# Antibody Fv design against ribosome-binding factor A

Target, ribosome-binding factor A from Candidatus Terrybacteria: MDRAKIKKKERLISLLAEIGGSFVRFEVDPNAMVTVTRTELSDDSRTVKFLVSIFPKNKEREILARLNKKNSVFKNYLKAKTRMKFLPSAFFDLDRSWEVELKIGSIKI

Starting Fv, with VH and VL each numbered sequentially: VH: EVQLVQSGAEVKKPGASVKVSCKASGYTFTDDFMYWVRQAPGQGLEWIGEIYPDTGGTNFNEKFKSRATLTVDTSTSTAYLELSSLRSEDTAVYYCARDTDYSYWGQGTLVTVSS VL: DIQMTQSPSSLSASVGDRVTITCKASQNIIGFLAWFQQKPGKAPKGLIYSVNNLQSGVPSRFSGSGSGTDFTLTISSLQPEDFATYYCQQDIRRPLTFGQGTKVEIK

Structure prediction before any mutation:
């Protein structure tokens, strides 16, 4: 019973990661690359957070601002790609986990 | 309330430059892209480019890239479009517009290029 | 560049008529589609963003639909103040591009 619910949620996260990855590729800046690196779904499945990597680094703020203003387009895109009854709201944020790991490694004895 | 107030009409000769200003108020200027769009008399709308005021980052329509410069002054919440090497076909109304939902446009600035 | 083609280029209609304007993109723009209204001597005004979301203050007689490459603006009951030129615009790829416009005239 609980395993079936866990597997359903894992399949939903995997689907949302694929759709989010495709969505950020439509957010076209000719001089930037955006990649979804992690996808987090809230416990009630009403919010999905996409952690992204953006290159070059000086484009991070403007591309995040653009992505986070397109939630209505994301919901329409999600509705076209799935049969979900309730469409989660999307948030985009930087994945900084590699920077934290790098700082810890370089500081350690 | 959000307002975008543009500088006044300009009359220029071919080969000159023009600089149009767009003063923003009623929102945090650095939060949104500023678009520039023009409309020649009796014609449709043409996107020139965009600037993100927080970073100064720009993207241009290739048609204008060699002659257009977009800048901002965040201390006065003002965006600028400069267009150089003007030709008669550059005669148009030039608009600034806020990125969010496109509901906020400046009143337009007529630039006339004639001999 | 993504070309946006509107149909018709102009139309005449009576007050109370249902008006339909179409917009076709040269490639899939998904739902990165907005509609604008422009009255003579005025700046454009946003009507609809993301295909079907009405801007604040826009009357409910305006609606948008479509996906992929084919989109529609509908005015369910034309009013005298709807006499204007209407533009679609894609926001998926740079440069941003507009349709050529549809002029709506009152008979």

All structures and binding outcomes here are computed predictions, not measurements.

## The VH loops and CDR-L1

VH Thr55Arg replaces a CDR-H2 threonine that rests against target Arg61 and hydrogen-bonds to Glu62. The predicted interaction with the target suffers badly, so the starting design remains the running best. The variant cannot be placed reliably on the target. A long, positive side chain may be hard to accommodate beside target Arg61.

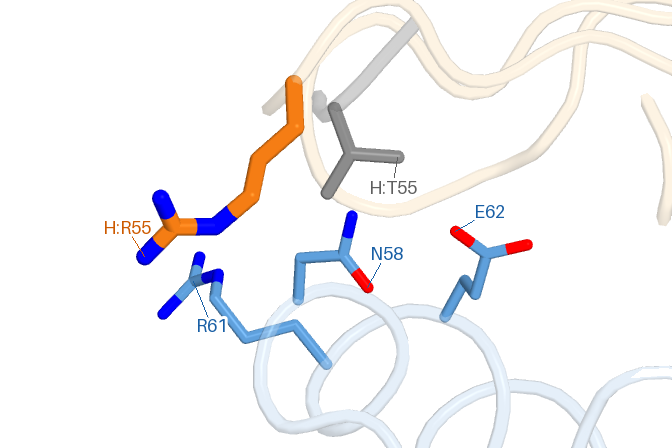
VH Thr55Arg, with the old side chain in gray, the new one in orange, and target Asn58, Arg61 and Glu62 in blue. Dashes in these pictures mark polar contacts in a single prediction; the text follows the consensus of the predictions, so the two can differ.

VH Thr100Phe enlarges a CDR-H3 residue that only grazes target Lys69. Predicted affinity stays about the same, and the substitution is not kept. The ring finds no consistent partner, which likely explains the flat result, although VL Phe32 picks up target Glu27.

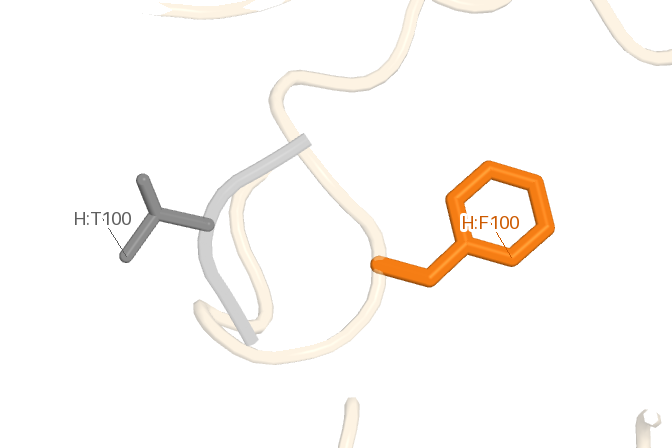
VH Thr100Phe, with the old binder overlaid on the new pose and no target residue near enough to draw.

VL Ile30Ser shrinks a CDR-L1 residue that lies against target Phe26 and Tyr77. Modelled binding is down against the running best. Serine keeps target Phe26 but loses Tyr77. Elsewhere, VL Phe32 gains target Phe26 and VH Thr55 loses target Arg61. A small polar side chain probably covers the two aromatic rings less well than isoleucine.

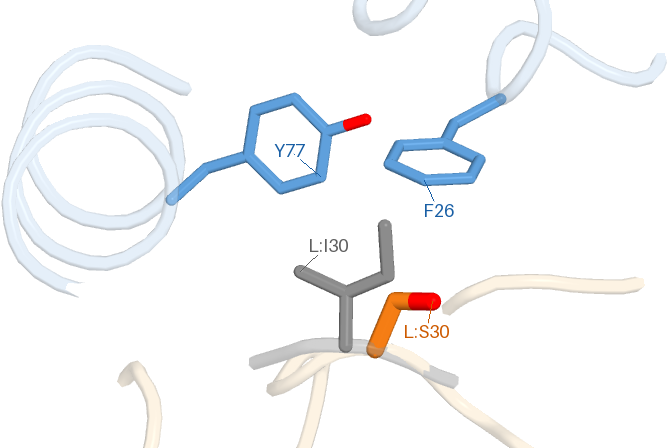
VL Ile30Ser beside target Phe26 and Tyr77.

## CDR-H2 and the CDR3 loops

VH Tyr52Phe and VL Asp91Glu come together. The CDR-H2 tyrosine packs against target Glu62 and Ala65, and the CDR-L3 aspartate forms a salt bridge with target Lys70. The pair hardly moves predicted binding and is not carried forward. Both new residues keep those contacts, and VL Phe32 adds target Phe26. Unless opposing effects cancel, the ring and the negative charge seem to matter more than the hydroxyl or the acid's length.

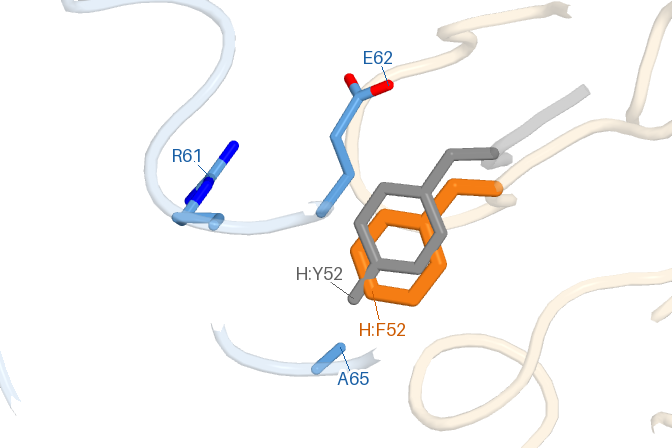
VH Tyr52Phe with target Arg61, Glu62 and Ala65.

VH Tyr52Trp enlarges that same ring beside target Glu62 and Ala65, while VH Asn59His replaces a hydrogen-bond partner of target Asp29. Together they are predicted to impair binding severely. No dependable pose emerges. Either larger side chain could crowd the CDR-H2 contact, but the two effects cannot be separated.

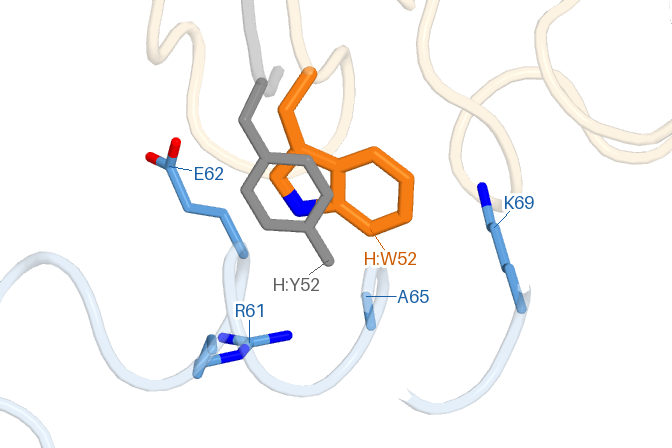
VH Tyr52Trp with target Arg61, Glu62, Ala65 and Lys69.

VH Asp101Glu is paired with VL Arg94Ile. The CDR-H3 aspartate has no stable target contact, and the CDR-L3 arginine sits near another positive charge, target Arg66. With both substitutions, the modelled complex seems more tightly bound, and this variant becomes the running best. VL Ile94 packs against target Val28 and Pro30, VH Glu101 brushes target Lys69 and Ser72, and VL Phe32 gains target Phe26. Trading charge repulsion for nonpolar contact with a target loop is a plausible reason, though neither substitution is tested alone.

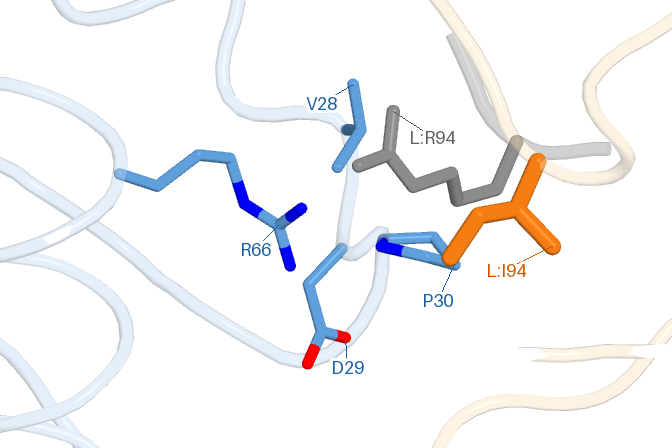
VL Arg94Ile with target Val28, Asp29, Pro30 and Arg66.

VH Gly57Asp adds a side chain where CDR-H2 only just reaches target Glu62. The computed interaction suffers greatly, and glycine stays. The binding geometry becomes uncertain. The new acid may repel target Glu62, or the loop may need glycine's backbone freedom.

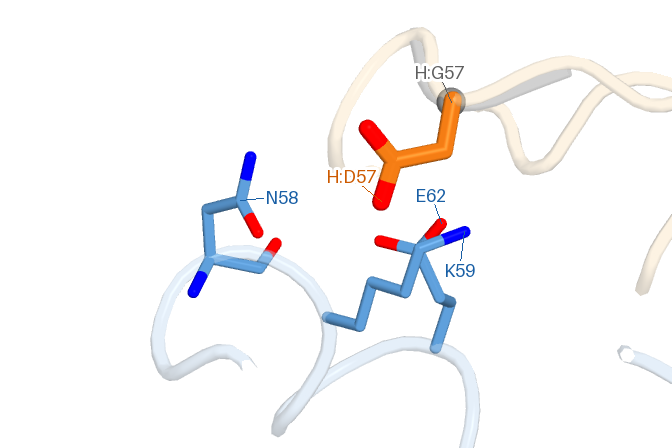
VH Gly57Asp overlaid on the earlier design's pose, with target Asn58, Lys59 and Glu62.

## The CDR1 phenylalanines and neighbouring loops

VL Phe32Val and VL Ile94Met alter two nonpolar contacts. The phenylalanine touches target Phe23, Phe26, Lys70 and Val73, and the isoleucine touches target Val28 and Pro30. The pair weakens predicted affinity and is dropped. VL Val32 retains only target Val73, and VL Met94 only target Val28. VL Ile30 gains target Phe23, but a hydrogen bond from VL Asn52 to target Asn76 disappears. Packing thins at both substituted sites, so either could be responsible.

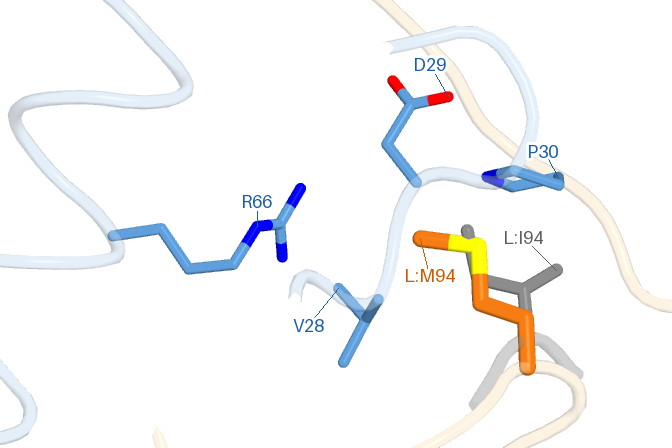
VL Ile94Met with target Val28, Asp29, Pro30 and Arg66.

VH Phe33Ala removes a CDR-H1 ring that lies against target Glu62 and Arg66. Predicted binding is far below that of the running best. The variant has no trustworthy pose. The ring likely provides a broad surface for the aliphatic parts of those charged side chains, which a methyl group cannot replace.

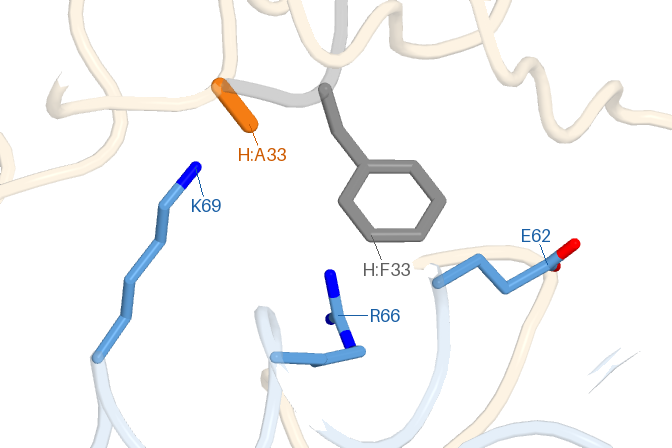
VH Phe33Ala with target Glu62, Arg66 and Lys69.

VL Phe32Met, on its own, replaces the ring that touches target Phe23, Phe26, Lys70 and Val73. It sharply impairs modelled binding, so phenylalanine stays. Methionine holds target Phe23 and Val73 but loses the other two. VL Ile30 gains target Phe23, while in CDR-L2, VL Ser50 loses its packing with target Ser72 and Val73, and VL Asn52 its hydrogen bond to target Asn76. The rigid ring may both fill this site and help seat the neighbouring loop.

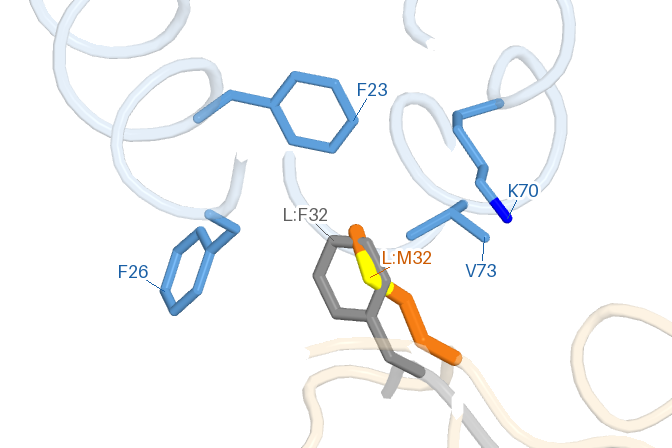
VL Phe32Met among target Phe23, Phe26, Lys70 and Val73.

VH Asn59Asp puts a charge on a CDR-H2 residue that, in the running best, only skims target Asp29, Lys59 and Arg66. It is expected to impair binding heavily and is not kept. No clear binding mode is found. Since size scarcely changes, repulsion from target Asp29 or loss of the amide's hydrogen-bond donor may be the cause, despite the two positive residues nearby.

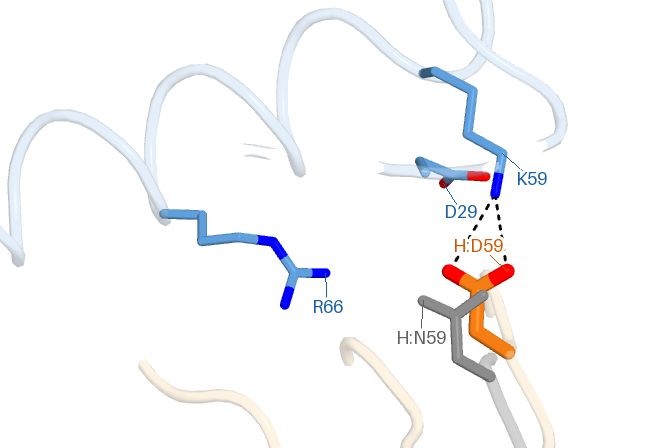
VH Asn59Asp with target Asp29, Lys59 and Arg66.

## CDR-L1 and CDR-L3

VL Ile30Lys returns to the position against target Phe26 and Tyr77. With lysine, the predicted complex seems much more loosely bound, and isoleucine stays. The new contacts cannot be assigned with confidence. Taken with the serine variant, this suggests that the aromatic patch prefers a nonpolar partner.

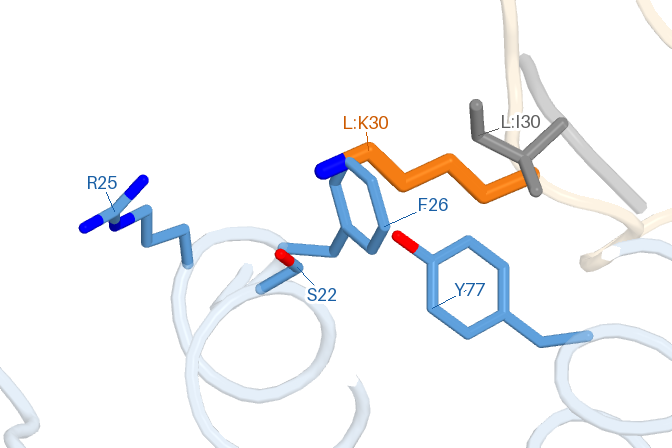
VL Ile30Lys overlaid on the earlier design's pose, with target Ser22, Arg25, Phe26 and Tyr77.

VL Ile94Trp enlarges the residue lying against target Val28 and Pro30. The predicted interaction benefits, making this the running best. Tryptophan spans target Val28, Asp29 and Pro30, although VL Ile92 loses target Phe26. The broad indole probably covers this loop more completely than isoleucine does.

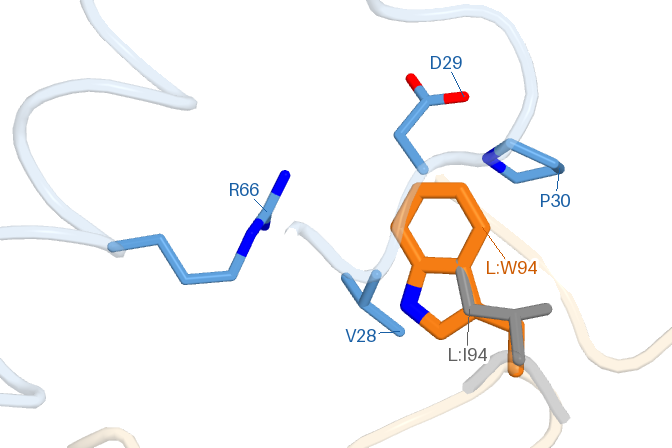
VL Ile94Trp with target Val28, Asp29, Pro30 and Arg66.

VL Arg93Val changes the adjacent CDR-L3 residue, which makes only glancing contact with target Val28. Computed binding falls steeply against the running best, and arginine stays. The variant yields no reliable pose, and so slight an original contact does not explain so large a loss.

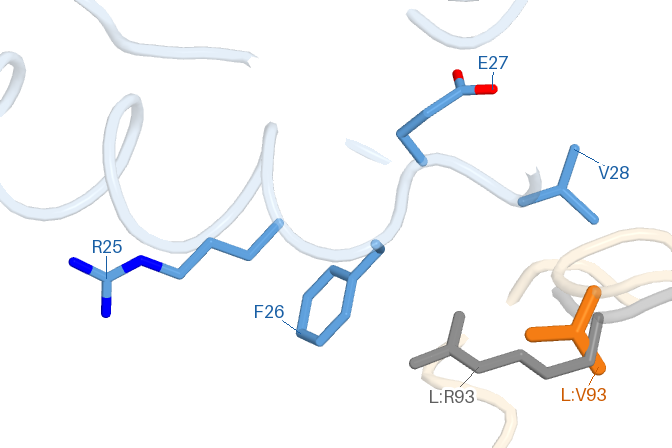
VL Arg93Val overlaid on the earlier design's pose, with target Arg25, Phe26, Glu27 and Val28.

VL Gly31Phe adds a ring where CDR-L1 scarcely reaches target Val73. It improves predicted binding and is carried into the running best. The ring packs against target Asn76, Tyr77 and Ala80, likely covering helix surface that glycine leaves open. VH Glu101 gains a hydrogen bond to target Ser72, and VL Ser50 trades its own bond to that residue for bonds to the backbone of target Ser72 and Val73. VL Phe32 loses target Phe23.

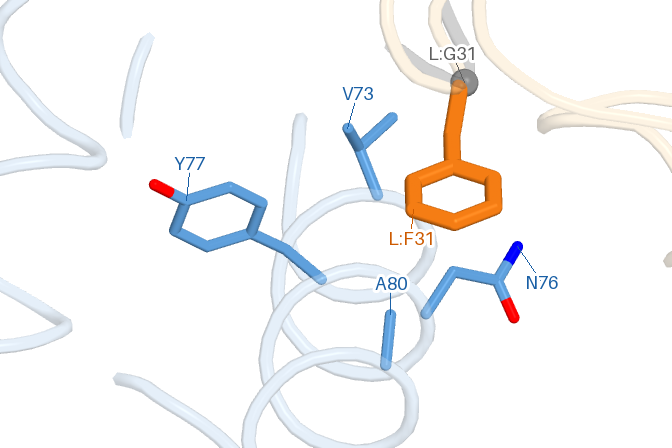
VL Gly31Phe with target Val73, Asn76, Tyr77 and Ala80.

VL Trp94Tyr substitutes a smaller aromatic for the one spanning target Val28, Asp29 and Pro30. It is predicted to impair binding greatly, so tryptophan stays. Tyrosine hydrogen-bonds to target Arg66 but keeps only Val28 of the target loop. VL Ser50 regains its earlier bond to target Ser72, while losing both bonds to the target backbone and one to target Asn76. Loop coverage appears to count for more than aromatic character or an added polar contact.

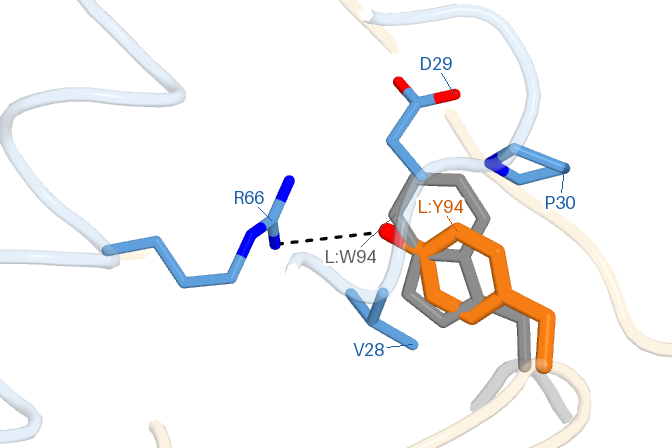
VL Trp94Tyr with target Val28, Asp29, Pro30 and Arg66.

## The whole interface

The best design overall carries VH Asp101Glu, VL Gly31Phe and VL Arg94Trp, the last reached by way of isoleucine. It is predicted to bind far better than the starting design, with a confidently modelled interface.

Final sequence: VH: EVQLVQSGAEVKKPGASVKVSCKASGYTFTDDFMYWVRQAPGQGLEWIGEIYPDTGGTNFNEKFKSRATLTVDTSTSTAYLELSSLRSEDTAVYYCARDTEYSYWGQGTLVTVSS VL: DIQMTQSPSSLSASVGDRVTITCKASQNIIFFLAWFQQKPGKAPKGLIYSVNNLQSGVPSRFSGSGSGTDFTLTISSLQPEDFATYYCQQDIRWPLTFGQGTKVEIK

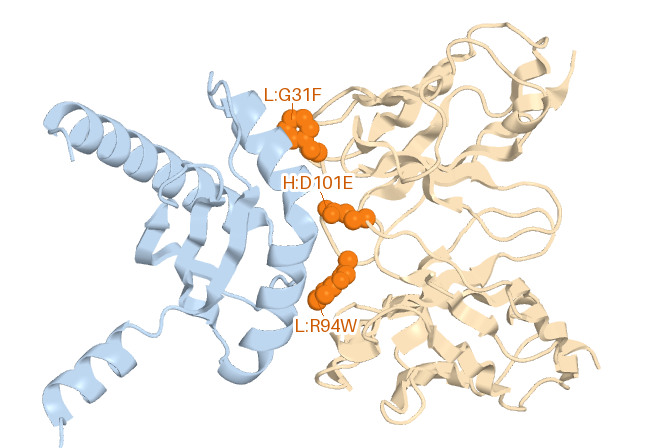
The final complex, with the target in pale blue, the binder in pale orange, and side chains that differ from the start as orange spheres.

On VL, the predictions favor broad nonpolar coverage. Ile30, Phe31 and Phe32 cover the target's helical surface around Phe26, Val73, Tyr77 and Ala80, while VL Trp94 covers the target loop from Val28 to Pro30. Polar contacts border this packing: VL Ser50 and Asn52 hydrogen-bond to the target helix bearing Asn76, VH Glu101 bonds to target Ser72, and an acid at VL 91 pairs with target Lys70.

On VH, they favor keeping the rings at 33 and 52 against the helix around target Glu62. The acids VH Asp32, Glu50 and Asp54 pair with target Lys69, Arg66 and Arg61 respectively, though none is tested by substitution.

The predictions argue against polar or charged residues at VL 30, removing the ring at VL 32 or VH 33, and reducing loop coverage at VL 94. They also disfavor arginine at VH 55, aspartate at VH 57 or 59, and valine at VL 93. The last three show that a position with little direct contact is not necessarily free to change.